# Tuning a minibinder against a Clostridium DUF4097 protein

Target sequence: MKNSSGNFDLKGKSGKVIVDYKEFENQNINIETLSGSVTLELPRTAEFFIEAETSSGKFQTDFPIKMAEDTDKRNIRGEVGGKNNKVSIKTSSGSMKILKK

Starting binder, 84 residues: LDSNKIILPLGDDEDDYEDDQRAKIKVVISDGNLSYKIEESKGKFILPILYDPKKNYLKAELYDKDDKSKILDEFEITYKDKSN

Backbone model:
């Protein structure tokens, strides 16, 4: 039985955070910062639901996201492939990147 | 064989400055014992994403290398069991 699911909440302030997944399946992660930037590096085959929220930051991704109807610059909701994984990233002013490895 | 990991860079870039380590890191785990090695490389600190369900909380404090009382940044990580 694998108990290390990789589900976590991370809270940071102004420092950068990079999360690098070698394998990305059945994960539910939440990352919250104030002004720190967040980069998530995922396998090219990753499938996930994304919620990204910021007050004045930016969101960038290499994945083809199917956006929800209520998405705007500051509130991204969508999915890549299926909802195998769930990703929530929130920052006040940091940048948010979800990149292919 | 790489593992899933969390990387805490102190600087913006991956610049190759030799003296770019201005901070040290202190990691506190929920059972009070650090059981894995934190990799340190020129302004980056690398923490593995925990594989041990007995350790569900981690706090990383980045402090000035010349003054331990000067906290530069901190991160809190709560690992969750799959509940269902």
């Amino acid at each position: 039985m694998k108990n290390s699911s990789g589900n976590f909440d991370l809270k940071g302030k102004s420092g950068k955070v990079i999360v690098d997944y070698k394998e990305f399946e059945n994960q539910n992660i939440n990352i919250e910062t104030l002004s720190g930037s967040v980069t998530l590096e995922l396998p090219r085959t990753a499938e996930f639901f994304i919620e990204a929220e910021t007050s004045s930051g930016k969101f960038q991704t290499d994945f083809p996201i199917k956006m929800a109807e209520d998405t705007d610059k500051r509130n991204i909701r969508g999915e890549v492939g299926g909802k195998n994984n769930k990703v929530s990233i929130k920052t006040s002013s940091g940048s948010m990147k979800i990149l292919k490895k | 064989l790489d593992s899933n990991k969390i990387i805490l860079p102190l600087g913006d870039d991956e610049d190759d400055y030799e003296d770019d380590q201005r901070a040290k890191i202190k990691v506190v785990i929920s059972d009070g014992n650090l059981s894995y090695k934190i990799e340190e490389s020129k302004g980056k600190f690398i923490l593995p994403i925990l594989y041990d369900p007995k350790k569900n909380y981690l706090k990383a404090e980045l402090y000035d290398k010349d003054d331990k009382s000067k906290i530069l940044d901190e991160f809190e990580i709560t690992y969750k069991d799959k509940s269902n």

The target is a DUF4097 domain-containing protein from Clostridium, possibly just one domain of it. The site centres on two target strands, S4–G12 and K16–Y21, joined by a short loop. Binder strand 1 pairs with the backbone of target I18 and D20, and binder strand 6 with that of target N7, D9 and K11. Hydrophobic binder side chains cover target F8, L10, V17 and Y21.

All structures and binding outcomes here are computed, not measured. Each mutant is compared with the parent sequence, meaning the best design so far.

## 1. I49→F, E74→Q

The predicted outcome of I49→F with E74→Q is essentially no change, so the parent sequence stays. On binder strand 4, F49 covers target F8 and Y21 just as isoleucine does, suggesting room for either hydrophobe. On strand 6, Q74 only grazes target K13, which E74 rests against.

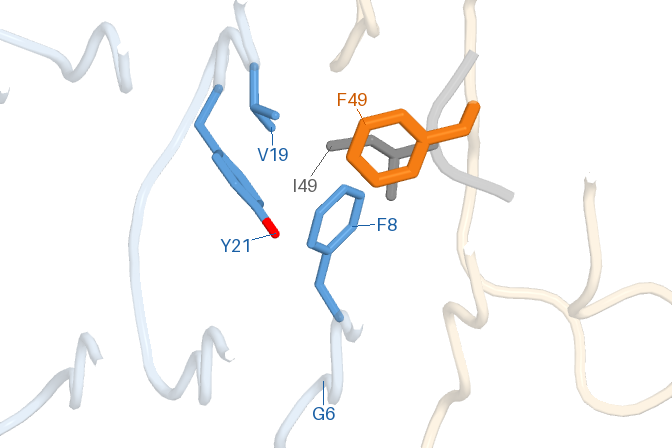
Binder I49→F near target G6, F8, V19 and Y21, with the old side chain gray, the new one orange and target residues blue. In every panel, a dashed line is a polar contact in that particular model; the text counts only contacts that most of the models share.

## 2. D2→T, S3→N, Y79→W

Next come D2→T, S3→N and Y79→W. Predicted verdict: a large loss, with no reliable pose. In the parent sequence, binder loop residues D2 and S3 lie by target K22, while Y79 on strand 6 leans on target F8. Tryptophan may be too bulky there, but the loop substitutions could also contribute.

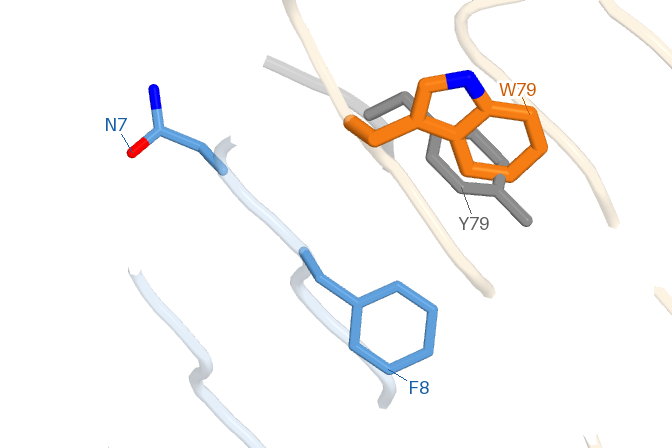
Binder Y79→W beside target N7 and F8.

## 3. Y51→F, T78→Y

With Y51→F and T78→Y, the complex is predicted to form less readily. Binder Y51 on strand 4 originally touches target S4, and T78 pairs with the backbone of target D9. The mutant's placement is too uncertain to reveal new contacts. Losing threonine, a good strand former, is one possible cause; losing the Y51 hydroxyl is another.

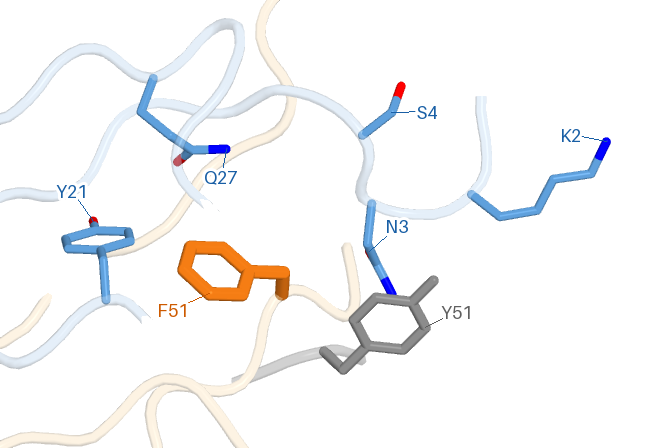
Binder Y51→F with target K2, N3, S4, Y21 and Q27.

## 4. K5→E, P9→E, Y36→F

Swapped in together, K5→E, P9→E and Y36→F greatly boost predicted binding, and this becomes the parent sequence. Binder P9 rests on target K16 and I18 but has no amide hydrogen to donate. E9 forms a backbone hydrogen bond with target K16, plausibly extending the pairing of strand 1.

Binder E5 keeps its backbone bond to target D20, although a salt bridge gives way to like charges close together. F36, like the tyrosine it replaces, makes no lasting target contact. Position 9 offers the clearest explanation, but it is not tested alone.

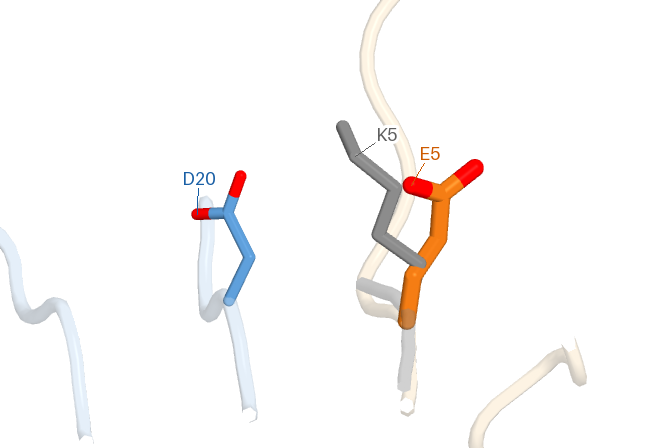
Binder K5→E next to target D20.

## 5. I7→V, L8→T, T78→R

With I7→V, L8→T and T78→R, binding is expected to decrease. The binder adopts another pose, in which positions 7 and 8 lose their hold on target I18 and V17, respectively. R78 still pairs with target D9. Since strand 1 is what lets go, I suspect the small, polar threonine is a poor substitute for leucine against target V17.

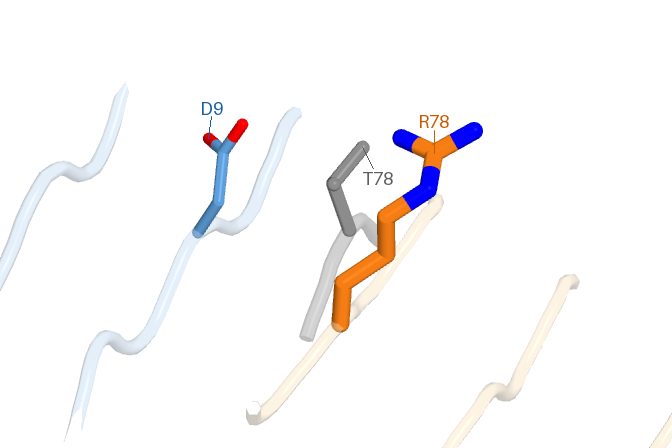
Binder T78→R next to target D9.

## 6. E5→K, I6→N, L8→I

E5→K, I6→N and L8→I may render the binder far less potent, according to the prediction. The pose changes, and these strand 1 positions lose their respective contacts with target D20, F8 and V17. Lysine at position 5 is compatible with pairing in the starting design, so suspicion falls on polar asparagine facing an aromatic ring, or on the altered branching at position 8.

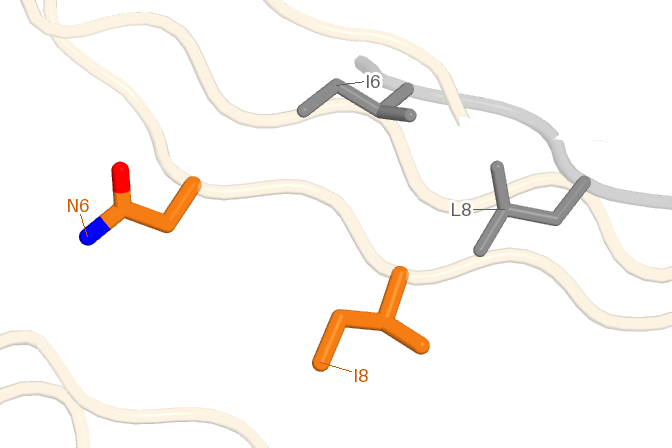
Binder L8→I and I6→N, with the old binder overlaid on the mutant's pose and no target residue near enough to draw.

## 7. F75→S, K80→F

The predicted outcome of F75→S with K80→F is a large loss, leaving no dependable pose. In the parent sequence, binder F75 covers target G15 and V17, while K80 pairs with target N7 and forms a salt bridge with target D9. Serine probably cannot fill the space of the F75 ring, though the simultaneous loss of lysine clouds the attribution.

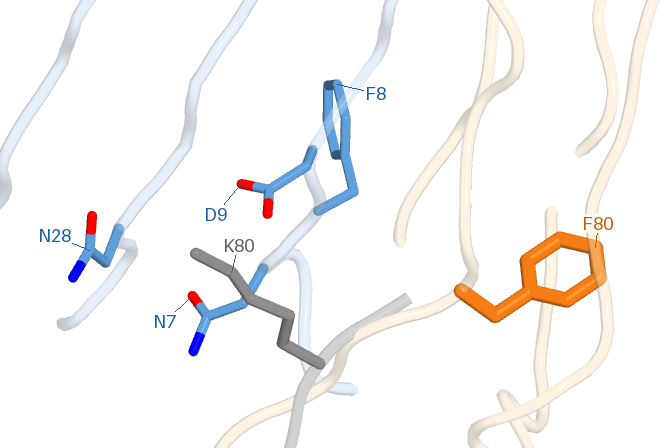
Binder K80→F, overlaid on the parent's pose, with target N7, F8, D9 and N28.

## 8. D2→S, D81→Y

Now take D2→S and D81→Y. Predicted verdict: a gain, and both are carried forward. Binder D2 and D81 hardly reach the target, whereas S2 rests on target E23 and Y81 on target S4. Removing an acid near target E23 may help, as may the broad ring on strand 6.

The pose also shifts. Binder I6 gains target V19 and binder I29 reaches target F8, while binder N4 loses its hydrogen bonds to the target's K22–E23 backbone.

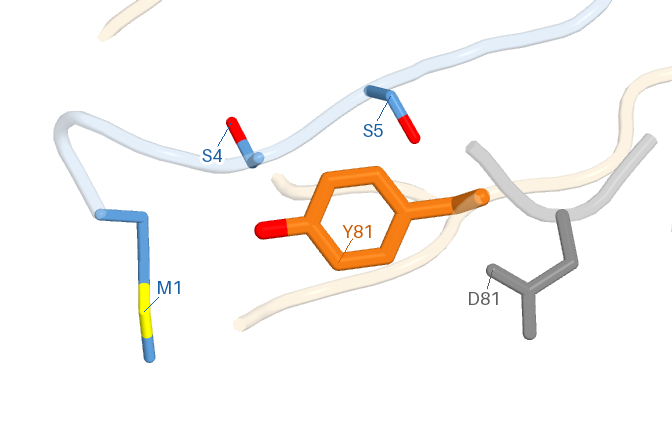
Binder D81→Y with target M1, S4 and S5.

## 9. I7→V, Y81→F

With I7→V and Y81→F, the modelled complex forms about as readily, and the parent sequence is kept. Binder V7 preserves the backbone bond to target I18, and F81 still lies on target S4. The tyrosine hydroxyl looks dispensable. Valine's tolerance here also suggests that it is not the main problem in mutant 5.

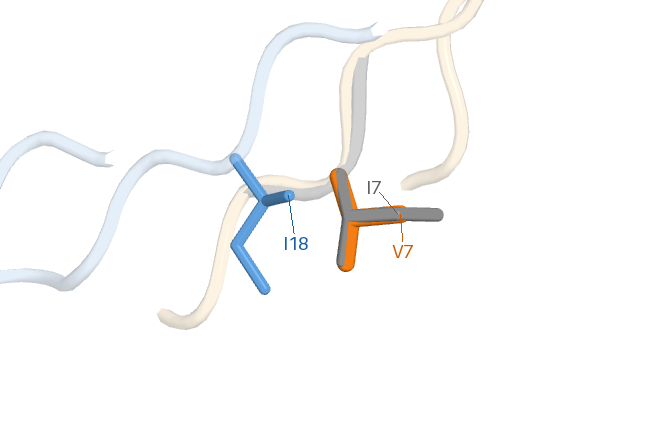
Binder I7→V beside target I18.

## 10. E9→R, D73→F, S83→D

Introduced together, E9→R, D73→F and S83→D impair predicted binding. Binder R9 keeps the backbone bond but puts a positive charge beside target K16. F73 rests on target S14, yet cannot reproduce the aspartate's hydrogen bonds to the backbone of target S14 and G15. Either cost could outweigh the new hydrogen bonds, including one from binder D83 to target S4.

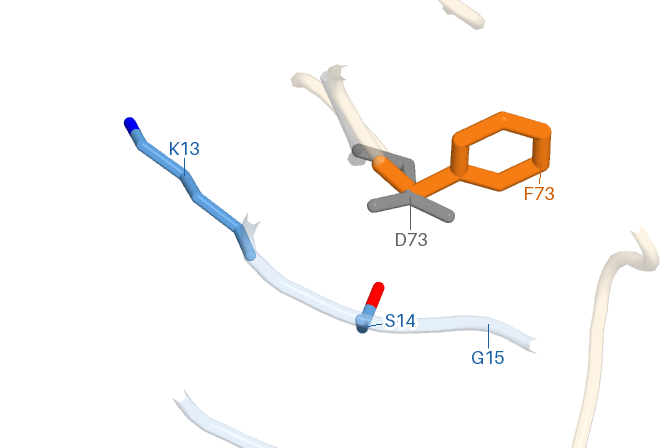
Binder D73→F at target K13, S14 and G15.

## 11. I6→V, A60→P, K82→N

With I6→V, A60→P and K82→N, binding is expected to increase, making this the parent sequence. Binder V6 still covers target F8 and V19, and N82 retains the backbone bond to target S5. Position 60, on strand 5, stays clear of the target.

Elsewhere, binder N4 regains its bonds to target K22 and E23, and binder E74 exchanges a backbone bond with target K13 for a salt bridge. The binder may simply seat better, but the contacts do not show which substitution is responsible.

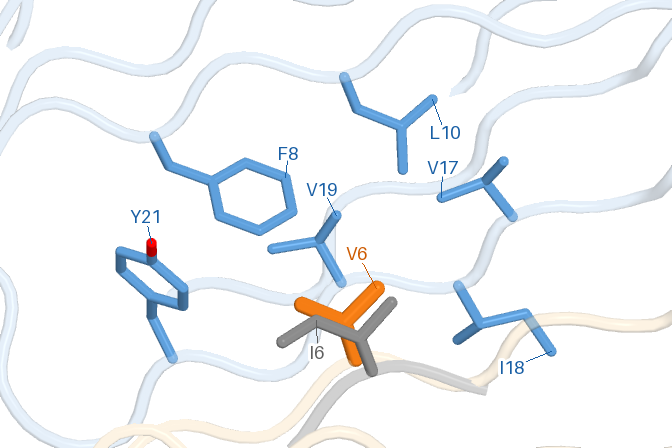
Binder I6→V among target F8, L10, V17, I18, V19 and Y21.

## 12. D13→P, D19→E

D13→P and D19→E leave the binder about equally potent in the prediction, so neither is adopted. Both are binder loop positions without lasting target contact, before or after. A hydrogen bond from the binder's terminal N84 to target N3 disappears at no evident cost.

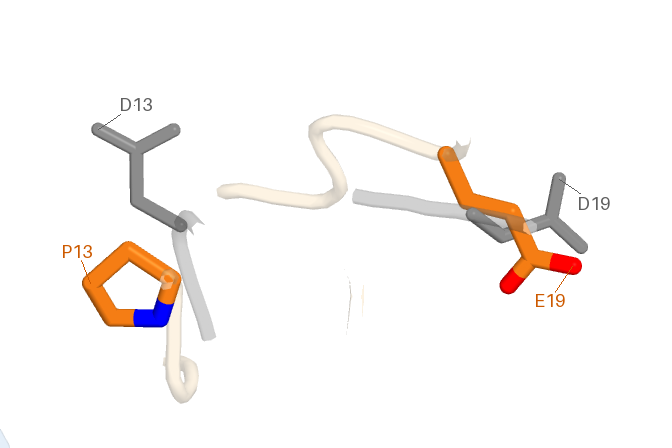
Binder D13→P and D19→E, with no target residue near enough to draw.

## 13. D19→E, S41→K, K44→P

The predicted outcome of D19→E, S41→K and K44→P is no real change, and the parent sequence stands. Binder position 41 is on strand 3 and the others are in loops. None engages the target in either form, which probably explains the tolerance.

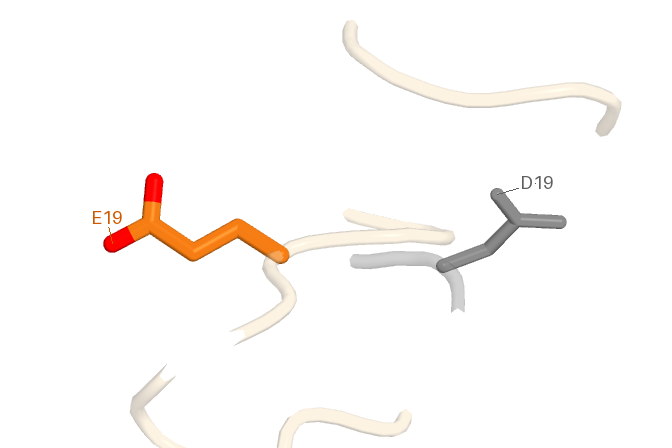
Binder D19→E, with the old binder overlaid on the mutant's pose and no target residue in range.

## 14. D13→P, P48→V

Consider D13→P with P48→V. Predicted verdict: a large loss. The binder takes a different pose, with V48 against target I18, whereas P48 has no lasting target contact. Because D13→P is tolerated in mutant 12, P48→V is the likely cause. This proline may shape the loop leading into binder strand 4.

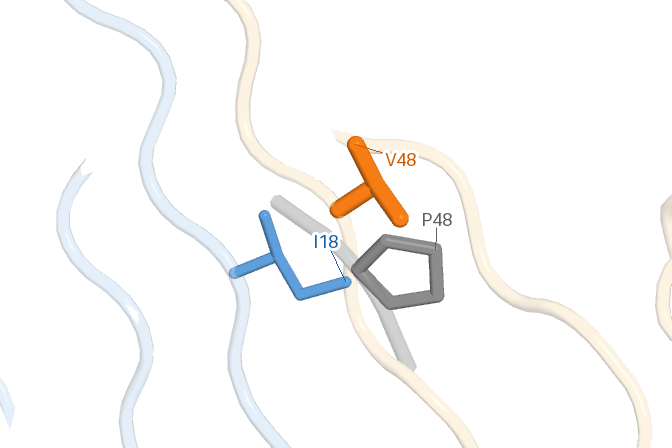
Binder P48→V with target I18, the old binder overlaid on the mutant's pose.

## 15. D13→P, D19→E, K68→P

With D13→P, D19→E and K68→P, the complex is predicted to form about as readily, so nothing is carried forward. This is mutant 12 plus another loop proline. All three binder positions remain off the interface, where stiffening a loop apparently achieves little.

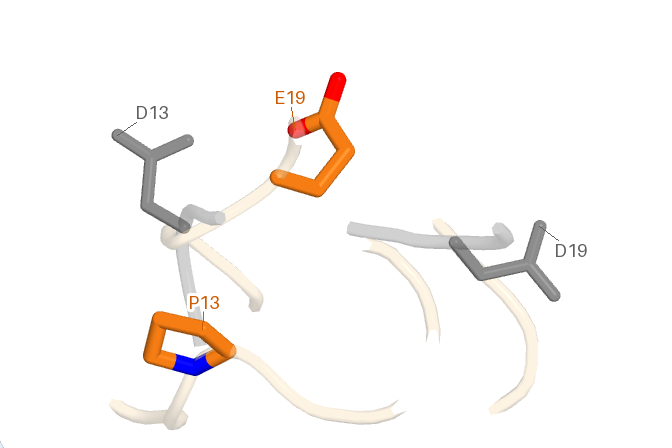
Binder D13→P and D19→E, with the old binder overlaid on the mutant's pose and no target residue in range.

## 16. D13→P, E18→S, K68→P

Placed in the parent sequence, D13→P, E18→S and K68→P do not appreciably alter predicted binding and are set aside. Binder P13 now brushes target S14, apparently too lightly to matter. Loop positions 18 and 68 still do not engage the target.

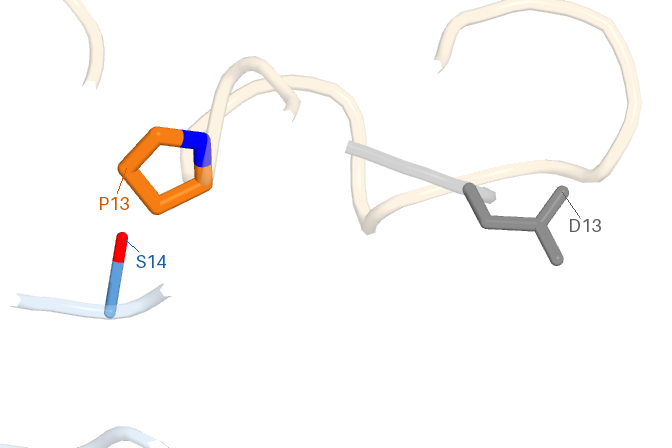
Binder D13→P near target S14, the old binder overlaid on the mutant's pose.

## 17. D13→P, Y63→K

With D13→P and Y63→K, binding is expected to stay roughly level, and the parent sequence remains. Neither tyrosine nor lysine at binder position 63, on strand 5, holds the target, nor does P13. Binder D73 gains a hydrogen bond to target S14, while binder N84 loses one to target N3.

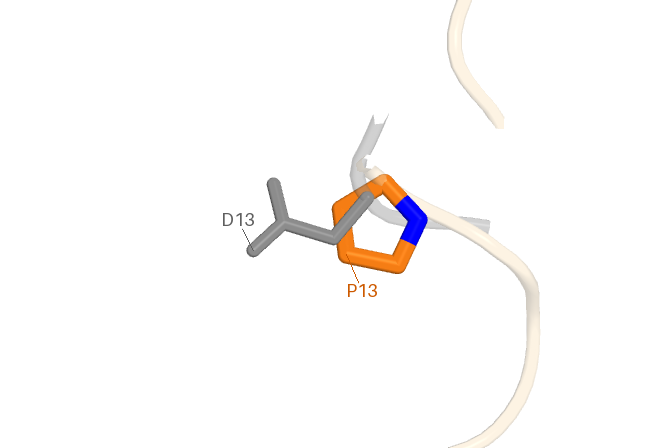
Binder D13→P, with no target residue near enough to draw.

## 18. S3→D, K80→M, N82→Y

S3→D, K80→M and N82→Y are predicted to leave potency about equal, and are not kept. Binder D3 only skims target D20 and K22. M80 and Y82 preserve the backbone bonds to target N7 and S5, respectively, so the main chain seems to do the work at these positions. That makes F75→S the stronger suspect in mutant 7, though methionine is not phenylalanine.

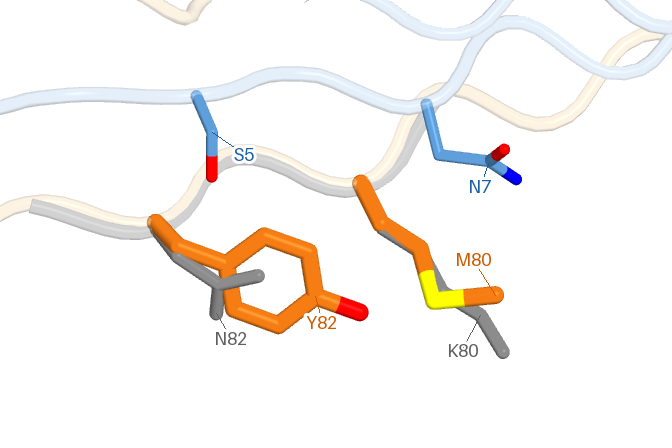
Binder K80→M and N82→Y alongside target S5 and N7.

## 19. L8→G, D73→L, I77→M

The predicted outcome of L8→G, D73→L and I77→M is a large loss, without a trustworthy pose. Glycine removes the side chain covering target V17 and may loosen binder strand 1. Leucine cannot replace aspartate's hydrogen bonds to the target's S14–G15 backbone. Methionine puts a more flexible chain where isoleucine meets target F8 and L10. Any of these could contribute.

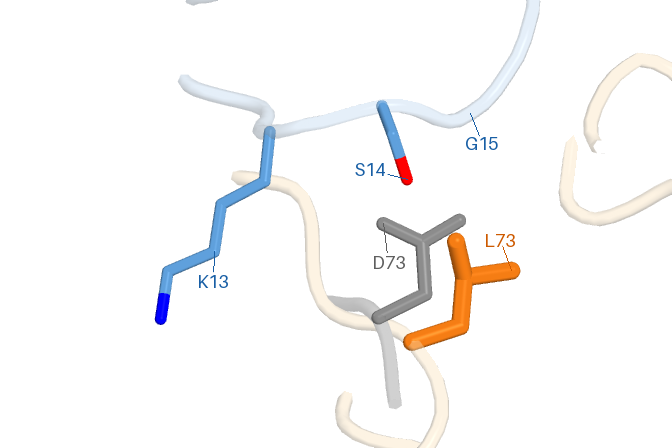
Binder D73→L, overlaid on the parent's pose, with target K13, S14 and G15.

## What this target wants

The best design is mutant 11, which carries D2→S, K5→E, I6→V, P9→E, Y36→F, A60→P, D81→Y and K82→N. It is predicted to bind far better than the starting binder, with a confidently modelled interface.

Final sequence: LSSNEVILELGDDEDDYEDDQRAKIKVVISDGNLSFKIEESKGKFILPILYDPKKNYLKPELYDKDDKSKILDEFEITYKYNSN

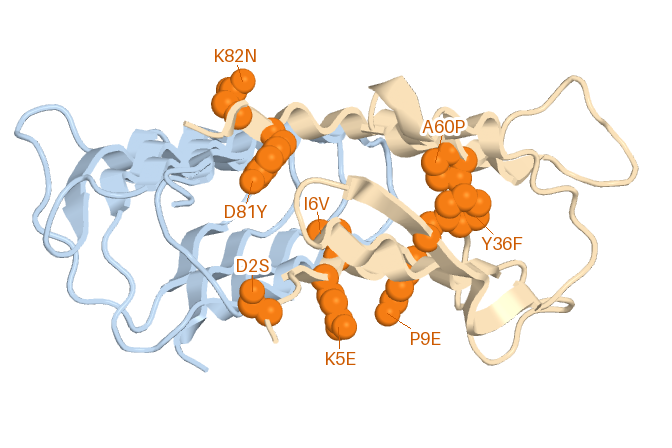
The final complex, with the target pale blue, the binder pale orange and side chains that differ from the start as orange spheres.

The predictions favor uninterrupted backbone pairing: binder positions 5, 7 and 9 with target D20, I18 and K16, and binder positions 76, 78, 80 and 82 with target K11, D9, N7 and S5. Several of these accept different side chains, although beside target K16 the models lean toward glutamate over proline or arginine.

They also favor hydrophobic cover for target F8, L10, V17 and V19, supplied by a small branched residue at binder position 6 along with L8, F75, I77 and Y79. At the edges, the preferred binder has an aromatic at 81 against target S4, and N4 and D73 hydrogen bonding to the target's loop backbones.

Since every mutant combines substitutions, the cautions are inferences. The predictions argue against polar residues or glycine at the hydrophobic positions, any of the tested replacements for binder L8, a hydrophobe at 73, and valine in place of binder P48. The other binder loop substitutions away from the interface offer no predicted benefit.